# Antibody side-chain swaps against a SiaC family protein

A loop tyrosine stood out in the binding site of this target, a SiaC family regulatory phosphoprotein domain-containing protein from Bacteroidota. The site also took in an acidic loop and a helix mixing carboxylates with nonpolar side chains.

Target sequence: MSMKSLIIDSTANSPKILFDPDTSSFEISGESRPENASVFYKPVMDWIKELETFFTEQDMPVNSPFIFKFRFEYFNSTSAKFILDFCKKLGRLHSLGHPIVVHWHYEEDDEDMLEVGQEMSRMSKFPFELVREAVG

Starting antibody Fv: VH: QVQLVQSGAEVKKPGASVKVSCKASGYISSDKSMHWVRQAPGQGLEWMGRIGQDPSRDKYAPRLQDRVTMTRDTSTSTVYMELSSLRSEDTAVYYCARLGPPQFGQTDYWGQGTTVTVSS VL: DVVMTQSPLSLPVTLGQPASISCKSSQSLLNKKNVQLLNWFQQRPGQSPRRLIYEASNRASGVPDRFSGSGSGTDFTLKISRVEAEDVGVYYCMQSVQFPYTFGQGTRLEIK

Computed backbone of the complex, before any changes:
Amino acid sequence: MSMKSLIIDSTANSPKILFDPDTSSFEISGESRPENASVFYKPVMDWIKELETFFTEQDMPVNSPFIFKFRFEYFNSTSAKFILDFCKKLGRLHSLGHPIVVHWHYEEDDEDMLEVGQEMSRMSKFPFELVREAVG
Amino acid sequence: QVQLVQSGAEVKKPGASVKVSCKASGYISSDKSMHWVRQAPGQGLEWMGRIGQDPSRDKYAPRLQDRVTMTRDTSTSTVYMELSSLRSEDTAVYYCARLGPPQFGQTDYWGQGTTVTVSS
Amino acid sequence: DVVMTQSPLSLPVTLGQPASISCKSSQSLLNKKNVQLLNWFQQRPGQSPRRLIYEASNRASGVPDRFSGSGSGTDFTLKISRVEAEDVGVYYCMQSVQFPYTFGQGTRLEIK
């Protein structure tokens, strides 16, 4: 079984999604304050459910890590709810021994995004790599 | 379940120092940023500073920076605010506060306040 | 320091009527992420402060929907659509765009 790609272009109010198994790229970036967060995030949540099925149906261990990169400039509380649910699903896959890795990016002067990443990791019950970005 | 519990009231003379403690319980980690805010009797709120996740992220209000020191003890989940060279105008209620990003609901927590009275 | 100026400083309101509090800053509160870093706090008598509004217009968790915030740049407003007895207290705006964080003088809301 092959995983389908999910590619969504960013807007001023919604993030870019690049989940492309063919290139081993799994990234979400930009700002998230969509008018209807449940509508925007539905395909994202559907995709992670398909990833769960993908790992359940594999007969052999996957050796290469699935590195999910979160590069948010900002997100509101309604987006945070969906992002947390997504990260909890990644945490479940990680707890089952699947090679899930999260890189949570934050600008070095953005204390809030650093703390959000730390809380997201705690609530998802698995460690994130917190990646500091220089302001430039 | 989550609480910030501060030390009890203090009465001090001018020129002395005071050290107020703020102990976190529940899942609030004392290694996160913590703010200190004071309120003189009948007056508004004044931000005093923030102890950061490491000392390079500590910030002090410029009016107080020569007299205030903030420290933490992660083994007891406690942060401290020490104010030296006390003056009568330092009489206030002192609050510790976890002013986190609100994306996760009720992430703000405030201590109950510590009354410090400076009297000659 | 960013100076935060509230008006009115005293606000007697009839129960069930609307209330409006103005906060003006000496400089823009827009950060480099295009977020208005203006907060509103409520302090009920004898209690610690509580955040009502963050980022100028977003209600914190558990805050009733009769509270709303608006504004941008240097001019901000807190509105209570129908004042209830539990709303008695002092309301403060605070900027968190730069250190030191600074509060307005406070607006004391009372039921008349």

All structures and outcomes here were predicted by computer, and none was tested experimentally. Binder residues are marked HC (heavy chain) or LC (light chain), and unmarked residues belong to the target. Numbering is sequential along each chain. Each candidate was built from, and compared with, the best design so far, called the incumbent.

## LC E55M

The CDR-L2 swap LC E55M underperformed the starting design in silico. Glutamate had both rested against target Y74 and hydrogen-bonded to it. Methionine kept only the packing, which suggested that the polar link mattered.

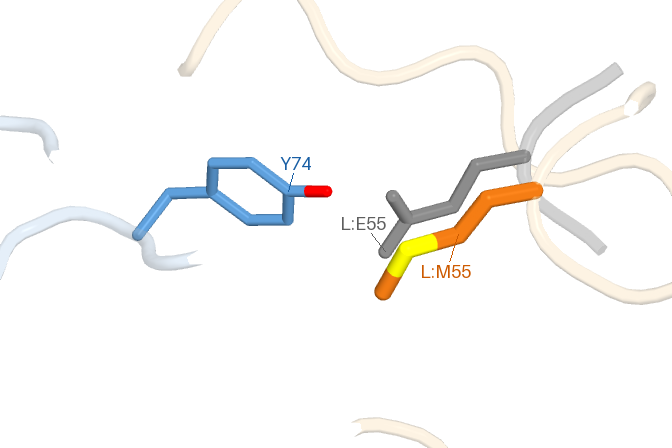
LC E55M is shown with the old side chain in gray, the new one in orange and target Y74 in blue. Only one of the repeated predictions is pictured each time, with dashes for its possible hydrogen bonds; some don't hold up in repeat predictions, and the text doesn't count them.

## HC P101F

In CDR-H3, HC P101F was computed to be unfavorable. Proline had sat against target V116, while phenylalanine also reached D112, E115 and E119. HC F104 picked up contact with F75, but HC Q103 lost its packing and backbone hydrogen bond there. The bulkier ring may have disturbed the loop's fit.

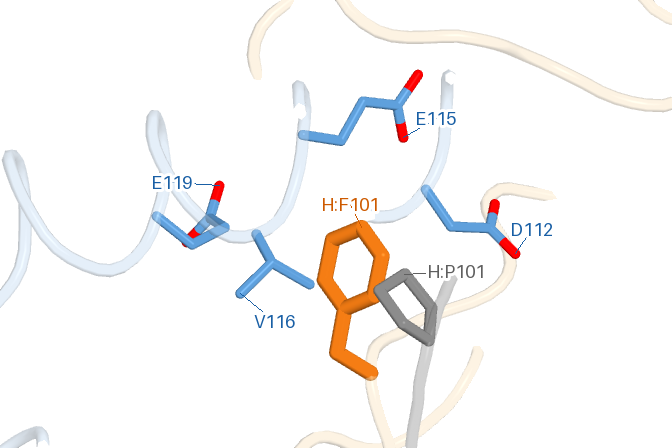
HC P101F appears with target D112, E115, V116 and E119.

## HC P101R

The candidate carrying HC P101R underperformed in silico. Arginine kept the V116 contact and formed salt bridges with target D112 and E115, while HC K32 gained a hydrogen bond to Q118. However, HC R57 lost its bridge to E111, and HC Q103 again gave up F75 to HC F104. Proline's constraint on the loop was plausibly worth more than the added charge pairing.

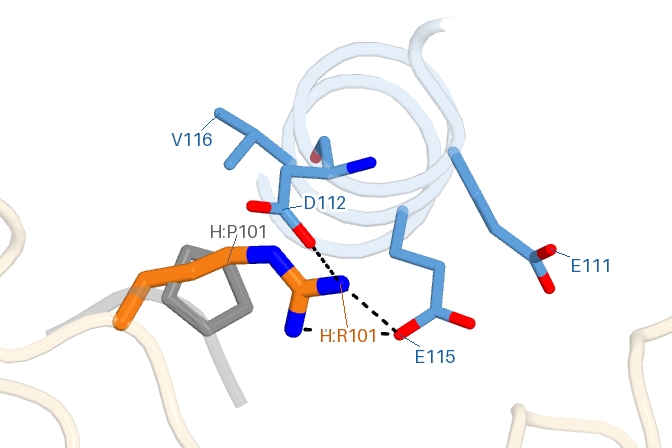
HC P101R is drawn with target E111, D112, E115 and V116.

## LC E55F

LC E55F was computed to be unfavorable against the starting design. Like methionine, phenylalanine lay against target Y74 without replacing glutamate's hydrogen bond. Both results pointed to a tyrosine that preferred a polar partner.

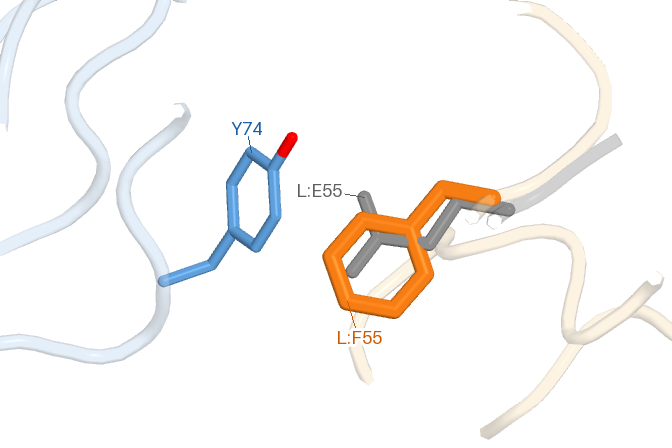
LC E55F is shown beside target Y74.

## HC P102N

The CDR-H3 swap HC P102N was computed to be neutral and was not kept. Neither proline nor asparagine made lasting contact with the target, consistent with a more tolerant position than its neighbor HC P101.

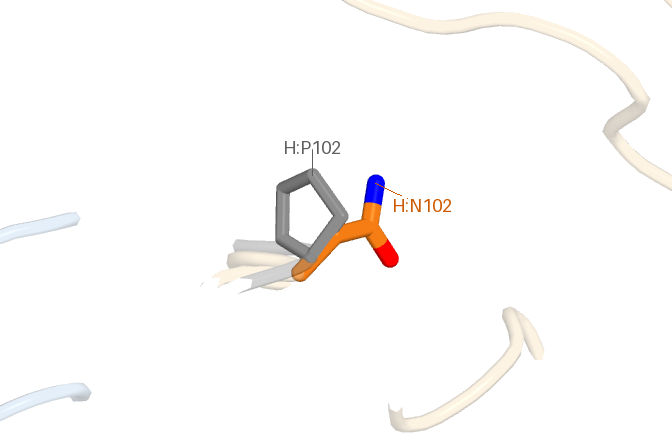
HC P102N is shown with no target residue near enough to draw.

## HC Q103D

With HC Q103D in CDR-H3, the candidate underperformed the incumbent in silico. Glutamine had hydrogen-bonded to the backbone of target F75 and nestled against F75 and S77, whereas aspartate held no stable contact. HC F104 also traded V116 for L84. Aspartate is shorter and lacks an amide donor, which probably explained the lost bond.

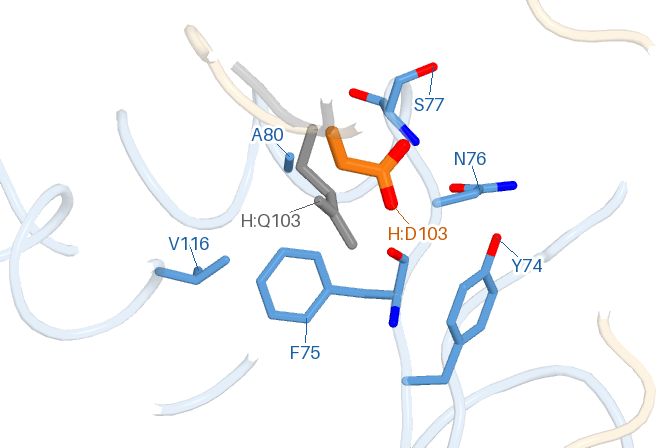
HC Q103D appears with target Y74, F75, N76, S77, A80 and V116.

## HC F104S

HC F104S, also in CDR-H3, roughly matched the incumbent in silico and was set aside. Phenylalanine had covered target A80, V116, E119, M120 and M123, while serine reached only V116 and E119. HC Q106 gained contact with E119, and HC Q103 lost its bond to F75. The contacts did not explain why these losses cost so little.

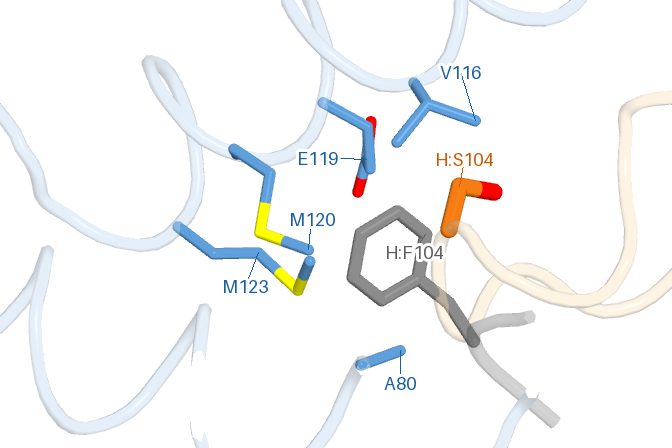
HC F104S is drawn with target A80, V116, E119, M120 and M123.

## LC N34Y

In CDR-L1, LC N34Y made no appreciable computed difference. Asparagine had only grazed target R33, whereas the tyrosine residue formed a backbone hydrogen bond to it. HC Q53 also gained a backbone hydrogen bond to E111, but these additions did not displace the incumbent.

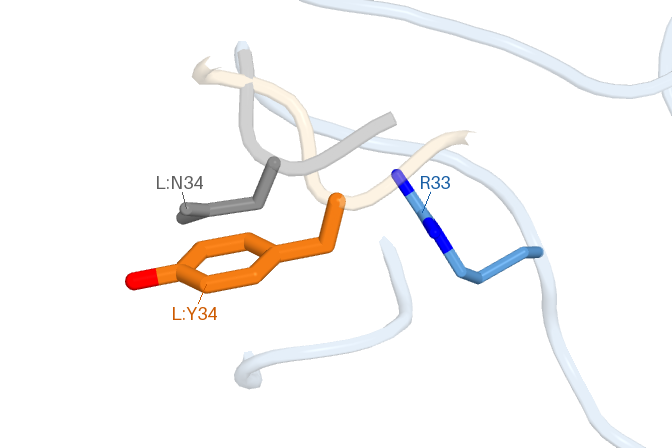
LC N34Y is shown beside target R33.

## HC S33N

The CDR-H1 swap HC S33N came out level in silico and was not adopted. Serine had hydrogen-bonded to target E115 through both backbone and side chain, while asparagine merely brushed E111 and E115. A new salt bridge from HC R98 to E119 may have offset the loss.

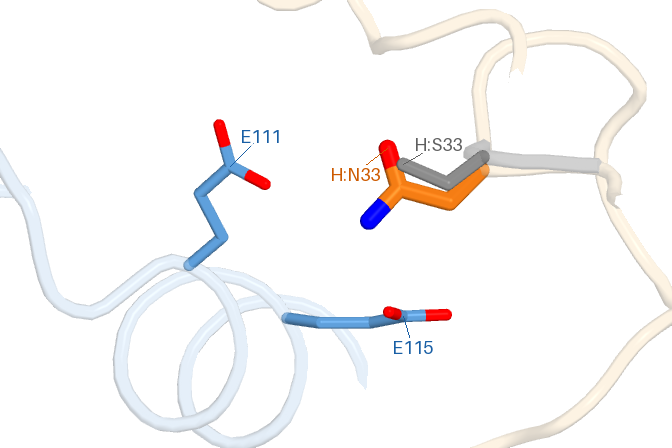
HC S33N appears with target E111 and E115.

## HC F104N

HC F104N was computed to be about neutral, so phenylalanine stayed. Asparagine kept none of the ring's contacts. Elsewhere, HC K32 engaged target E115 and Q118, and HC Q53 bonded to E111 as HC R57 lost its bridge there. Together with the serine result, this suggested that the ring was dispensable in this background.

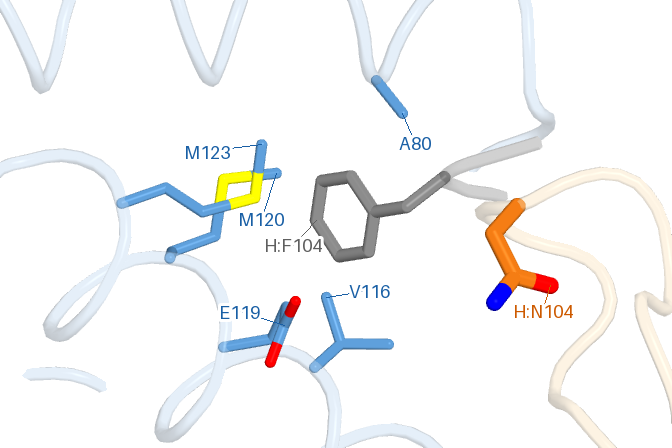
HC F104N is drawn with target A80, V116, E119, M120 and M123.

## HC Q53K, HC Q103S and LC K33R

The candidate combining HC Q53K, HC Q103S and LC K33R underperformed by a wide margin in silico. In the incumbent, HC Q53 in CDR-H2 had bonded to target Q118, HC Q103 had held F75, and LC K33 in CDR-L1 had paired with E107 and D110. The altered antibody could not be placed reliably on the target, so its contacts were unknown and no single swap could be blamed.

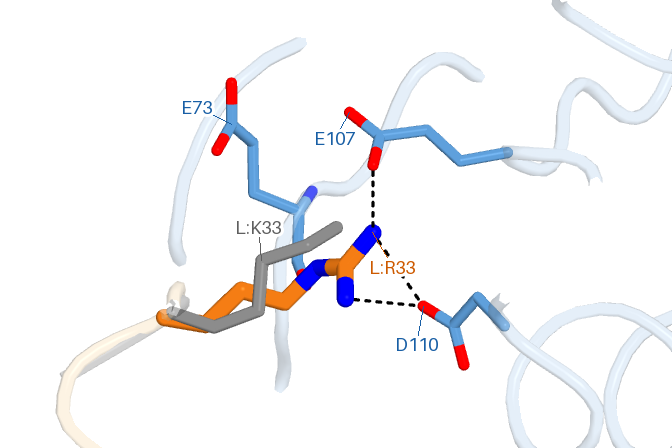
LC K33R is shown with target E73, E107 and D110.

## HC S33L

HC S33L left the computed standing essentially unchanged, and the starting design remained the incumbent. Leucine gave up serine's hydrogen bonds and only skimmed target E115. As with asparagine, a bridge between HC R98 and E119 appeared and possibly compensated.

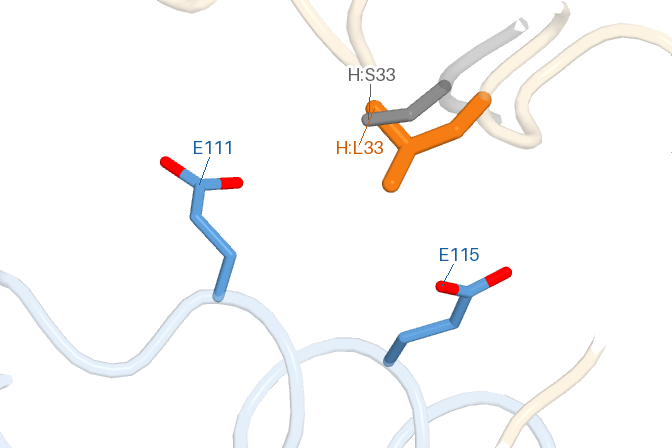
HC S33L appears with target E111 and E115.

## HC R50N

The CDR-H2 swap HC R50N outperformed the starting design in silico and became the incumbent. Both arginine and asparagine had only marginal contact with target E111. HC K32 gained a hydrogen bond to Q118, while HC S33 lost its backbone bond to E115 and HC R57 its bridge to E111. These mixed changes offered no clear explanation, and the benefit may have been indirect.

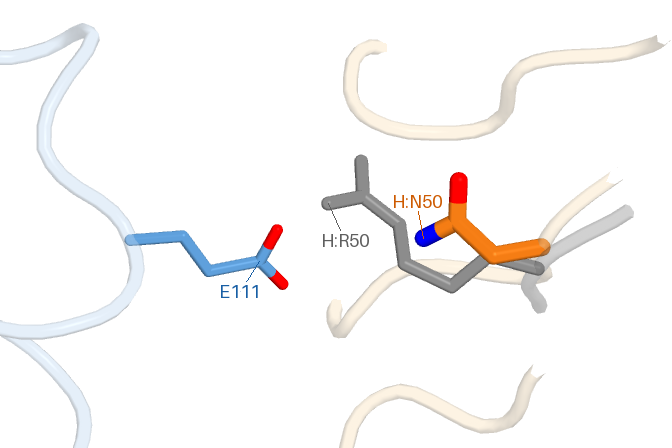
HC R50N is drawn beside target E111.

## HC R57Y

HC R57Y, in the same loop, was computed to be favorable and was carried forward. Tyrosine preserved arginine's hydrogen bond to the target E108 backbone and its packing against E111, and added contact with D109. HC S33 recovered its backbone bond to E115, and HC Q53 met L114. With arginine's salt bridge already gone, a broad ring able to hydrogen-bond may have fitted this acidic stretch better.

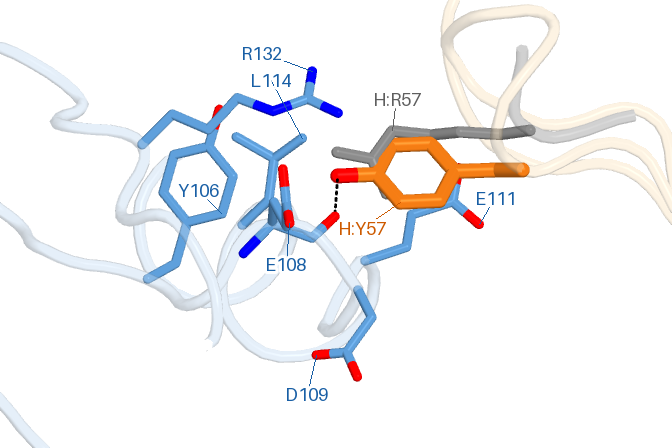
HC R57Y is shown with target Y106, E108, D109, E111, L114 and R132.

## HC Y57A

The HC Y57A candidate underperformed the new incumbent in silico. Alanine still touched target E111 but lost the E108 backbone bond and the D109 contact. A methyl group was probably too short to serve this loop, and tyrosine was retained.

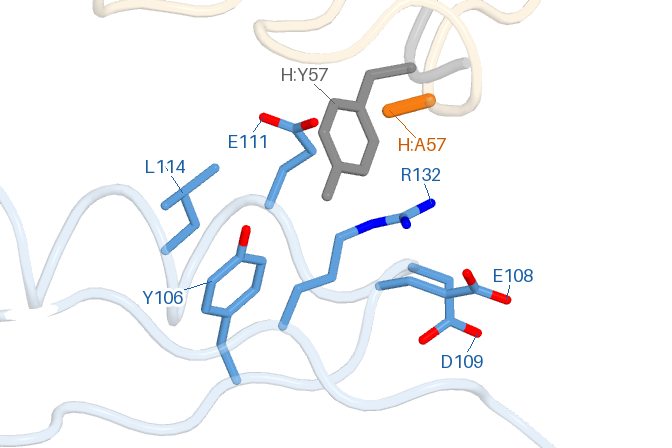
HC Y57A appears with target Y106, E108, D109, E111, L114 and R132.

## HC S33R, HC Y57R and HC Q106G

Together, HC S33R, HC Y57R and HC Q106G outperformed the incumbent in silico, and all were carried forward. HC R33 kept serine's backbone bond to target E115 and added packing and a salt bridge with E111. HC R57 lay against E108 and D109, without tyrosine's hydrogen bond or E111 contact. In CDR-H3, neither HC Q106 nor HC G106 touched the target consistently.

Further salt bridges joined HC K32 to E119 and LC K32 to E107, while HC P101 reached D112 and HC Q53 left L114. Better charge pairing with the acidic surface was a plausible cause, though no swap could be credited alone.

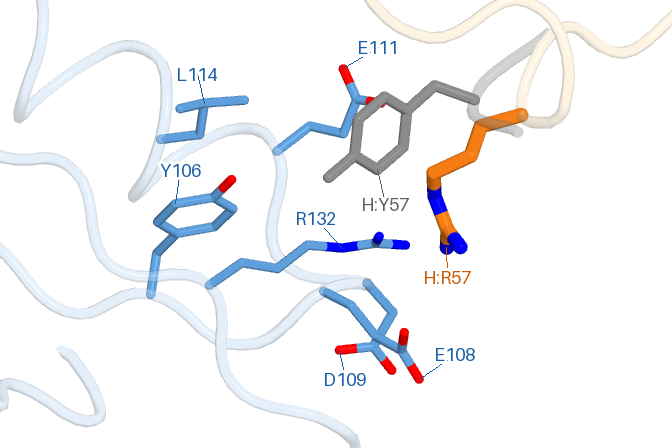
HC Y57R is drawn with target Y106, E108, D109, E111, L114 and R132.

## HC Q103L

HC Q103L was computed to be strongly unfavorable and was rejected. Glutamine had bonded to the target F75 backbone and leaned on F75 and V116, whereas leucine touched V116 and E119. HC K32 lost its E115 contact and Q118 bond, and HC R33 lost its backbone bond to E115. New packing by HC P101 on E115 and HC F104 on L84 did not compensate. As with aspartate, removing the amide seemed to release the loop from F75.

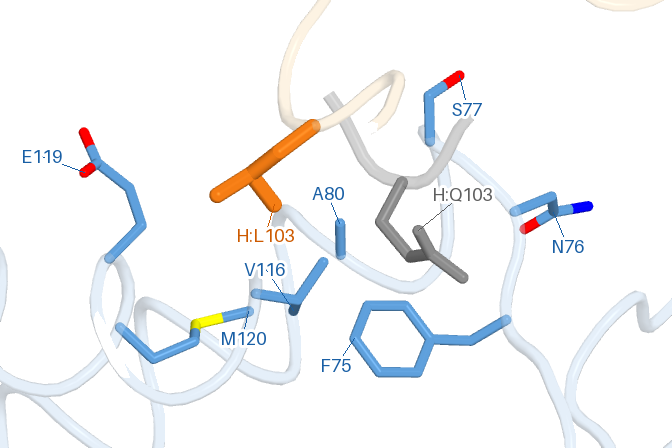
HC Q103L is shown with target F75, N76, S77, A80, V116, E119 and M120.

## The design with HC S33R, HC R50N and HC Q106G

The best design overall carried HC S33R, HC R50N and HC Q106G, with HC R57 back to its starting identity. It far outperformed the start in silico, and its interface was predicted with confidence.

Final antibody Fv: VH: QVQLVQSGAEVKKPGASVKVSCKASGYISSDKRMHWVRQAPGQGLEWMGNIGQDPSRDKYAPRLQDRVTMTRDTSTSTVYMELSSLRSEDTAVYYCARLGPPQFGGTDYWGQGTTVTVSS VL: DVVMTQSPLSLPVTLGQPASISCKSSQSLLNKKNVQLLNWFQQRPGQSPRRLIYEASNRASGVPDRFSGSGSGTDFTLKISRVEAEDVGVYYCMQSVQFPYTFGQGTRLEIK

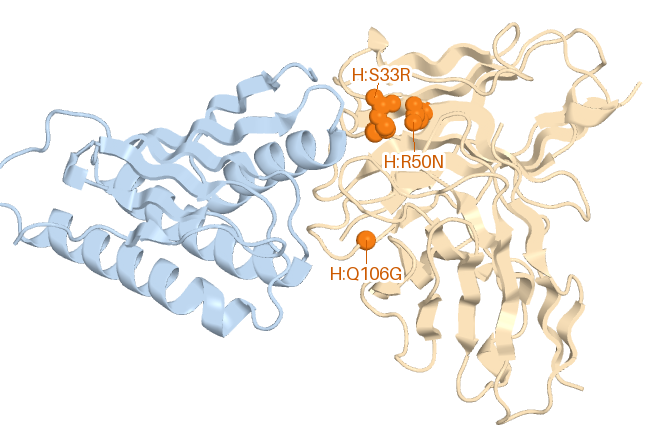
The whole final complex is shown with the target in pale blue, the binder in pale orange and side chains that differ from the start as orange spheres.

## What the predictions favored

The predictions favored polar partners for the target's aromatic loop: glutamate at HC-adjacent light-chain position LC 55 for Y74, and glutamine at HC 103 for the F75 backbone. They also preferred proline at HC 101, against D112 and V116.

Basic side chains met the acidic surface in the best design. HC R33 paired with E111, HC R98 with E115 and HC K32 with E119, while LC K32 and LC K33 covered E107, D109 and D110. HC Q53 added a hydrogen bond to Q118. These contributions were not tested individually. Positive charge was not preferred everywhere, since asparagine beat arginine at HC 50. HC 57 appeared to need a large side chain, and tyrosine beat arginine when swapped alone. HC F104 covered the nonpolar patch, although small polar residues there had been tolerated in the starting design.

The swaps to avoid, by these predictions, were nonpolar residues at LC 55, bulky replacements for HC P101, alanine at HC 57, the combination of HC Q53K, HC Q103S and LC K33R, and aspartate or especially leucine at HC 103.